Scientist: The target is an SCP2 domain-containing protein from the Terrabacteria group.

Target sequence: MLGGLIEANVRARPEKERDFEVLVARVGIFVTDIHEGVTLDFKGGRLVVHNGLRQRRTLTIRADAETVMSLSNLKIGLLGLPVYYDSVGRGVAGKLLRGKLKIDGLLPNVITLNMVTRIFSVQ

Starting minibinder: DELLELYKKYQKQFEKMGIEVVFDEEEEEEEEELDDEAFDRFMERARDFMRRNPLEGRSALAVLAIVLAIALRYQRRLARRAARLAAAQ

Computed backbone of the complex, before any changes:
């Protein structure tokens, strides 16, 4: 049976897999529209998703639902960095500059944020 | 309900990708204002995402895990609100 062929398309970009294997951090995502959050607990090769915002977070992303979903659509450029000059990237950057996307812990955790972005990008 | 069934449908894929979703909530956080319209918009955006992206990759499954964690918690809060209203009459 060939049903497994659909499930065999798991070969992600190598940089995403490396990021996932090494990242150890707790990242909160708070969806401001519905006042709900999740905590993503990256454990170096595993991800545990907790409902709600749990304590001891490294980084917290606060945005409306549209913005949160848009983050997964950022393209990854040649150096493994997100592309911010296409239509999706400009939208995300604009929301960050206008304060509609807030990232607590951004400056001390720029590397972690970039790794999370690469892990979640579907582009 | 349908969200729990969706989780069970994809549970093996979550485990294969190293993703675990924890639904146990020791701490019940009560929001006085549950916005059904905002939740409906959130679910529609999530449904659109899942329509555009095959749920075969780690990134898409991780997004699904986030959506499920949020949606199931929201539904628990709705059920608790309904139970309190019924008790209070």
């Amino acid at each position: 049976m060939l049903g497994g062929l659909i499930e065999a398309n798991v070969r992600a970009r190598p940089e995403k897999e490396r990021d996932f294997e090494v990242l150890v951090a707790r990242v909160g995502i708070f969806v401001t529209d519905i006042h709900e959050g999740v905590t993503l607990d990256f454990k170096g090769g595993r991800l545990v998703v907790h409902n709600g915002l749990r304590q001891r977070r490294t980084l917290t992303i606060r945005a409306d639902a549209e913005t949160v979903m848009s983050l997964s659509n950022l393209k990854i450029g040649l150096l493994g960095l997100p592309v911010y000059y296409d239509s999706v990237g400009r939208g995300v950057a604009g929301k960050l500059l206008r304060g509609k996307l807030k990232i607590d812990g951004l400056l001390p955790n720029v590397i972690t944020l970039n790794m999370v972005t690469r892990i979640f990008s579907v582009q | 309900d349908e969200l729990l069934e969706l989780y069970k449908k994809y549970q093996k894929q979550f485990e294969k990708m190293g993703i675990e979703v924890v639904f146990d909530e020791e701490e019940e956080e009560e929001e006085e204002e549950l916005d059904d319209e905002a939740f409906d918009r959130f679910m529609e955006r999530a449904r659109d995402f899942m329509r555009r992206n095959p749920l075969e990759g780690r990134s898409a499954l991780a997004v699904l895990a986030i959506v499920l964690a949020i949606a199931l918690r929201y539904q628990r809060r709705l059920a608790r609100r309904a139970a309190r209203l019924a008790a209070a009459q």

All structures and binding effects here, however plausible, are computed rather than measured.

The first candidate changes the binder's second helix: A to T at position 38 and F to Q at position 49. What happens?

Colleague: A38 rests against target D33, and F49 against target V122. Computed binding goes down sharply, with no reliable placement of the binder. Losing a hydrophobic ring or crowding a small site could each be responsible.

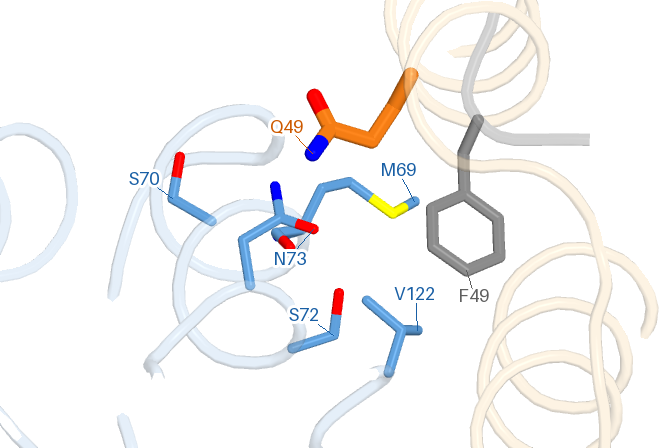
F to Q at position 49 near target M69 and V122, with the old side chain gray, the new one orange and target residues blue. Each close-up shows one of several predicted models, with close polar atoms joined by dashes; a bond that most other predictions lack is treated as absent in the text.

Scientist: What about V to I at position 21, R to Q at 58 and S to F at 59?

Colleague: Binder V21 grazes target V49. In the third helix, R58 forms a salt bridge with target E17 and leans on F20, while S59 hydrogen-bonds to the target backbone at I119 and S121 and touches F120. Predicted binding is reduced, and the arrangement becomes uncertain. Phenylalanine cannot make serine's side-chain hydrogen bonds, which may contribute.

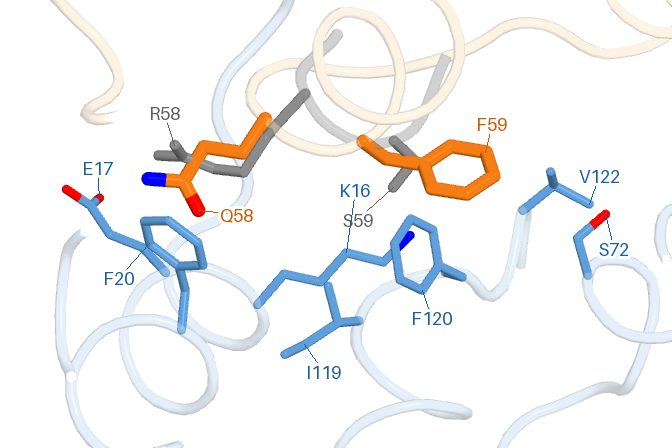
R to Q at position 58 and S to F at 59, near target E17, F20 and F120.

Scientist: And Q to E at position 13, F to Y at 49 and R to H at 58?

Colleague: Q13, in the first helix, has no lasting target contact; F49 meets target V122, and R58 target E17 and F20. Predicted binding is greatly reduced, without a trustworthy pose. Position 49 may dislike polar groups, though neither replacement there comes alone.

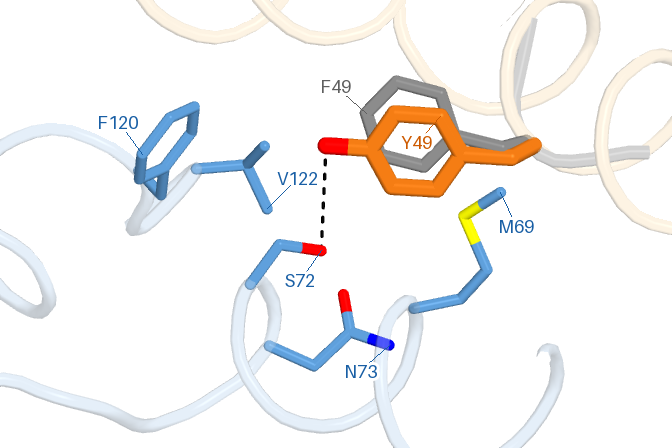
F to Y at position 49, near target M69 and V122.

Scientist: How does I to L at position 66 fare?

Colleague: I66, in the third helix, touches target V38, L40 and F120. Computed binding goes up, making this the incumbent. L66 keeps only V38, but binder V63 now reaches target F120 and binder V67 reaches target M69. Leucine branches farther from the backbone, perhaps letting the helix settle better against this hydrophobic surface.

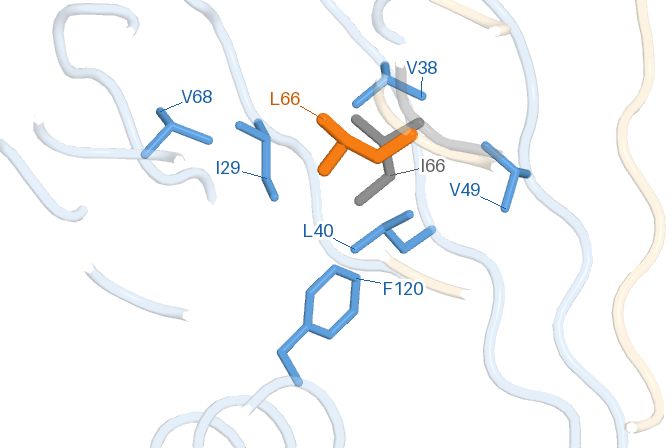
I to L at position 66, near target V38, L40 and F120.

Scientist: Next, E to D at position 27 and R to L at 45?

Colleague: Loop residue E27 has no steady partner. R45, in the second helix, lies against target A65 and E66, forming a salt bridge with the latter. Predicted binding is improved, and both substitutions carry forward. L45 keeps both neighbors without the bridge, while D27 stays unengaged. Leucine may suit that patch, but the pair shares the credit.

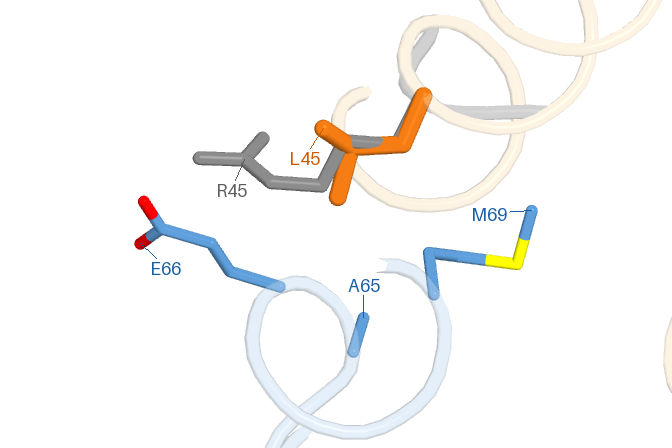
R to L at position 45, near target A65 and E66.

Scientist: What of E to Q at position 20 and V to Y at 21?

Colleague: Both sit in the binder's strand. E20 pairs its backbone with target L47 and V49 and its charge with target R46; V21 only brushes target V49. Computed binding goes down steeply, leaving no dependable structure. The lost charge or added bulk might upset the strand pairing.

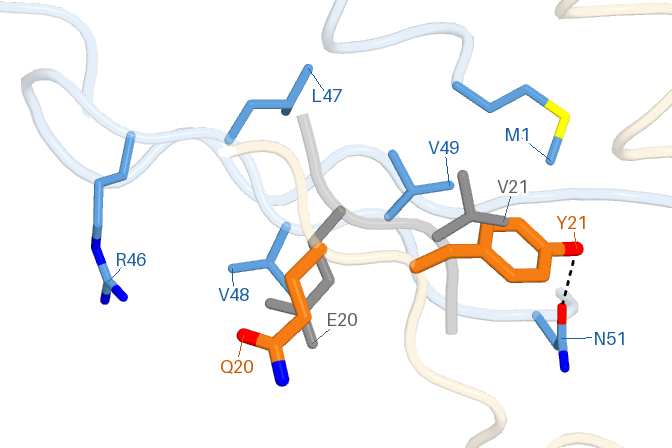
E to Q at position 20 and V to Y at 21, near target R46, L47 and V49.

Scientist: Suppose we take E to D at position 26 and L to E at 45?

Colleague: Loop residue E26 forms a salt bridge with target R54, and L45 touches target A65 and E66. Predicted binding is essentially unchanged, so the incumbent stays. D26 loses the bridge, and E45 meets target E66 and M69. Binder F39 gains target I34, and binder L66 gains target I29, possibly compensating. Position 45 apparently need not be hydrophobic.

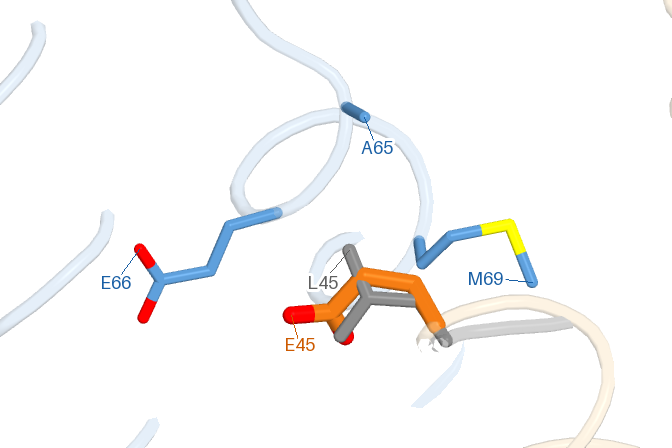
L to E at position 45, near target A65, E66 and M69.

Scientist: Then L to E at position 4, D to E at 24 and Y to F at 74?

Colleague: L4, in the first helix, lacks a steady contact. Loop residue D24 has a backbone hydrogen bond to target N51 and a salt bridge to target R54. Y74, in the third helix, touches target E36. Computed binding goes up, and all three enter the incumbent. E4 remains unengaged, E24 keeps both bonds and also lies along R54, and F74 adds target I34. The extra packing may help, though no substitution is isolated.

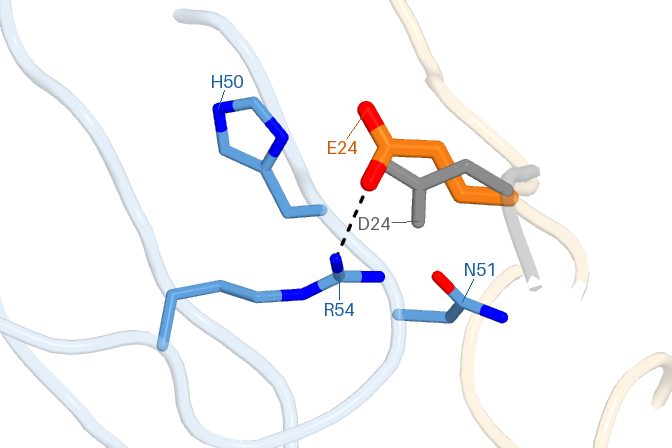
D to E at position 24, near target N51 and R54.

Scientist: How about L to P at position 34, R to L at 58 and V to M at 63?

Colleague: Loop residue L34 has no regular partner, R58 engages target E17 and F20, and V63 touches target F120. Predicted binding is heavily reduced, and no convincing complex emerges. Proline could constrain the loop, or methionine could crowd the helix face.

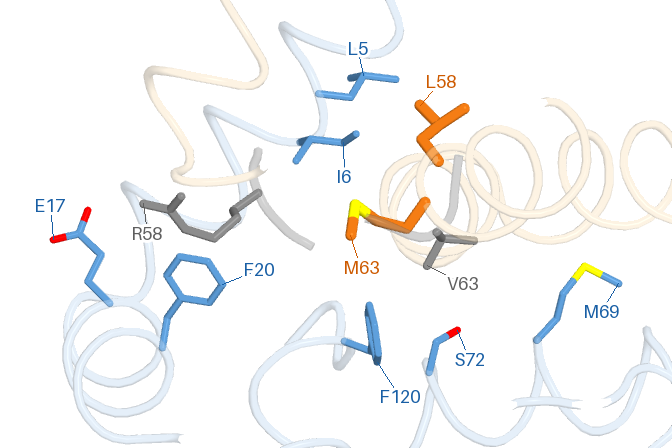
R to L at position 58 and V to M at 63, near target E17, F20 and F120.

Scientist: And R to L at position 58 with F to L at 23 and A to S at 60?

Colleague: Besides those R58 contacts, loop residue F23 skims target N51, and A60 skims target V122. Computed binding holds about level, and the incumbent stands. L58 nestles against target E17, F20 and I119, L23 meets N51, and S60 remains marginal. Binder S59 gains a hydrogen bond to target K16. These additions may offset the lost salt bridge.

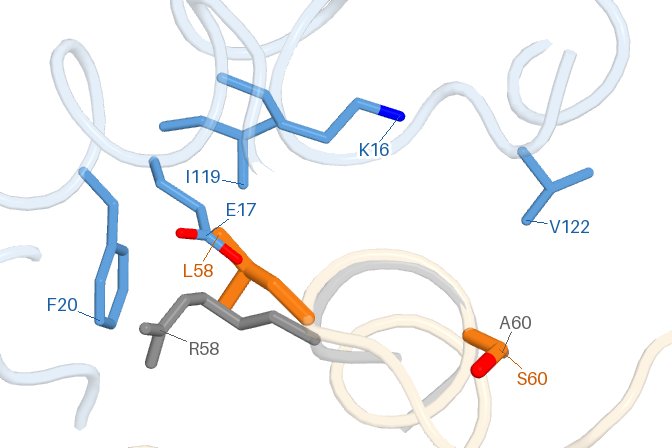
R to L at position 58 and A to S at 60, near target E17, F20, I119 and V122.

Scientist: What follows from D to Q at position 48 and V to I at 67?

Colleague: D48, in the second helix, holds no target contact, while V67 touches target M69. Predicted binding is about the same, so neither is kept. Q48 stays free and I67 retains M69, though binder S59 loses target F120. The extra carbon seems tolerated.

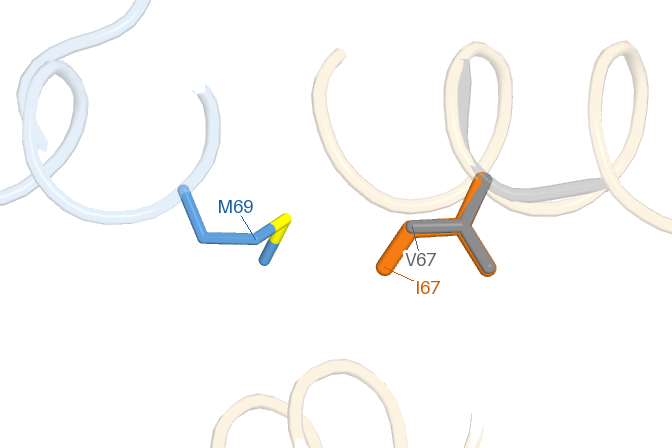
V to I at position 67, near target M69.

Scientist: Consider E to S at position 24 and A to W at 65.

Colleague: E24 engages target N51 and R54; binder A65, in the third helix, just reaches target V49. Computed binding goes far down, with no credible docking. Tryptophan may be too large there, although serine also gives up reach toward R54.

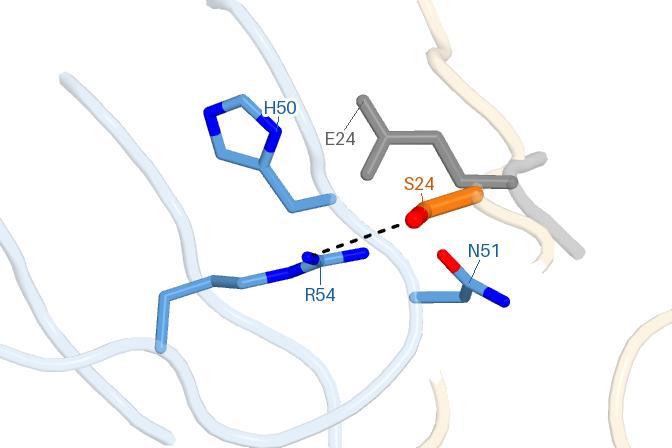
E to S at position 24, near target N51 and R54.

Scientist: What does E to L at position 24 do alone?

Colleague: It replaces that same partner of target N51 and R54. Predicted binding is effectively unchanged, and the incumbent remains. L24 preserves the backbone hydrogen bond and still lies against R54, suggesting the salt bridge is dispensable when those survive.

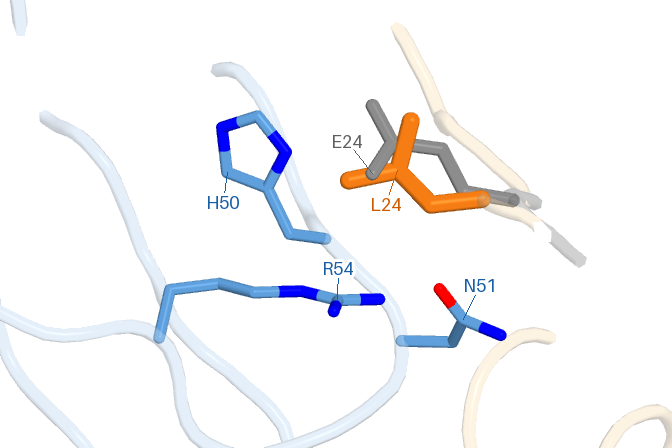
E to L at position 24, near target H50, N51 and R54.

Scientist: And R to Y at position 73 with R to F at 77?

Colleague: Both third-helix arginines form salt bridges with target E36. R73 also touches target N51, and R77 hydrogen-bonds to the target's H35 backbone. Predicted binding is much reduced, and the binder's position is unresolved. Neutral rings cannot balance E36's charge, a likely cause.

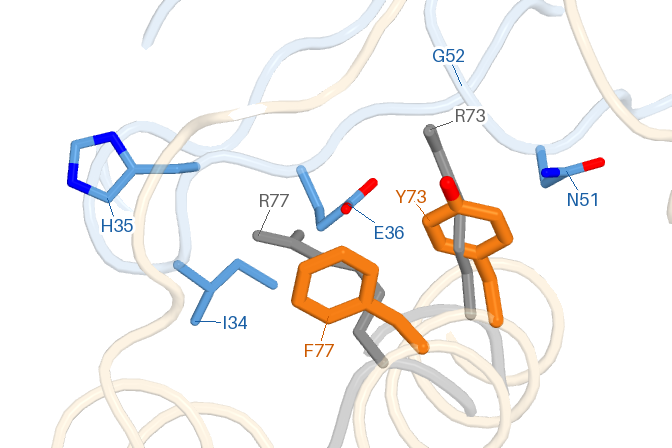
R to Y at position 73 and R to F at 77, near target H35, E36 and N51.

Scientist: What about V to Y at position 22 and R to V at 58?

Colleague: Strand residue V22 pairs its backbone with target V49 and N51 and touches H50; R58 meets target E17 and F20. Computed binding goes down substantially, and the binder shifts. Y22 keeps the pairing but trades H50 for target V48, V58 retains only F20, and binder S59 loses target F120. Preserved backbone bonds seem insufficient when the surrounding packing changes.

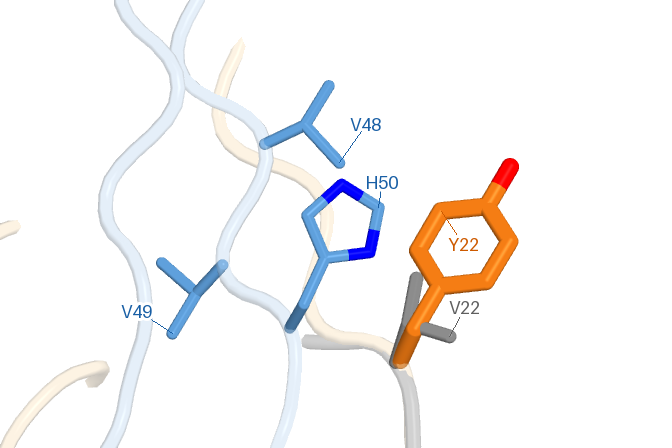
V to Y at position 22, near target V48, V49 and H50.

Scientist: Now F to L at position 23, M to V at 50 and R to L at 58?

Colleague: F23 brushes target N51, M50 in the second helix has no steady target contact, and R58 engages target E17 and F20. Predicted binding is sharply reduced, with no settled pose. Both leucines are tolerated alongside binder S60, so suspicion falls on valine at 50 or that serine's absence. The contacts don't explain it.

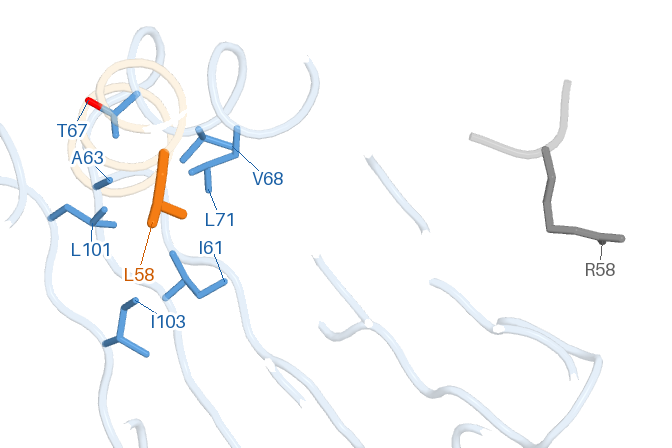
R to L at position 58, laid onto the earlier design's pose, with target I61, V68 and L71.

Scientist: How do I to A at position 19, D to P at 35 and F to L at 74 fare?

Colleague: Strand residue I19 rests on target L47, loop residue D35 grazes target D33, and F74 touches target I34 and E36. Computed binding goes down a long way, and the complex is ill-defined. Smaller side chains may weaken the packing, or proline may distort the loop.

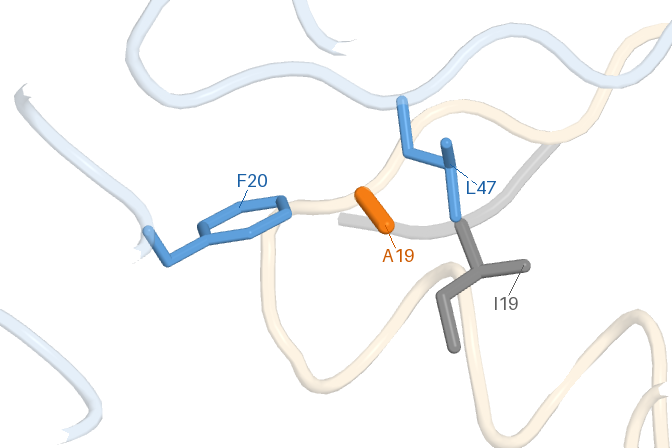
I to A at position 19, near target F20 and L47.

Scientist: And R to S at position 58 with F to K at 74?

Colleague: R58 meets target E17 and F20, and F74 target I34 and E36. Predicted binding is drastically reduced, again without a reliable placement. Serine offers neither charge nor much packing surface, and lysine may suit I34 poorly.

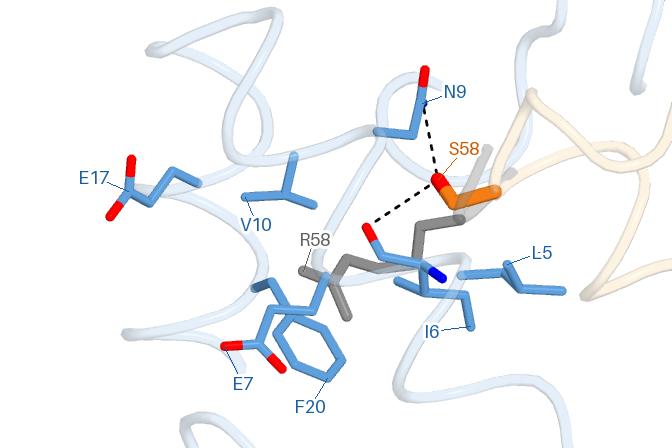
R to S at position 58, near target E17 and F20.

Scientist: Which design is best overall?

Colleague: The incumbent, with L to E at position 4, D to E at 24, E to D at 27, R to L at 45, I to L at 66 and Y to F at 74. Its predicted binding is greatly improved over the start, with a confidently modelled interface.

Final sequence: DELEELYKKYQKQFEKMGIEVVFEEEDEEEEEELDDEAFDRFMELARDFMRRNPLEGRSALAVLALVLAIALRFQRRLARRAARLAAAQ

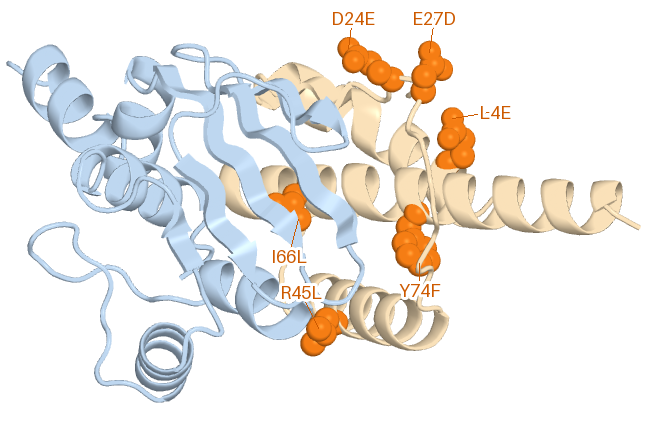
The final complex, with the target pale blue, the binder pale orange and side chains differing from the start as orange spheres.

Scientist: So what does this target want?

Colleague: The predictions favor a binder strand, with I19, E20 and V22, paired along target L47 to N51. They favor hydrophobic binder residues at 42, 49, 63, 66, 67, 70 and 74, covering target I34, V38, M69, F120 and V122, with leucine over isoleucine at 66. Binder R73 and R77 complement target E36, and the small, polar binder S59 bonds to the target backbone.

Binder positions 24 and 45 accept glutamate or leucine. Position 58 is safest as arginine, with leucine tolerated in only one combination. The predictions discourage new bulky rings at 21, 22, 59 and 65, polar groups at 49, prolines at 34 and 35, and removing both arginines facing target E36, though each warning rests on combined substitutions.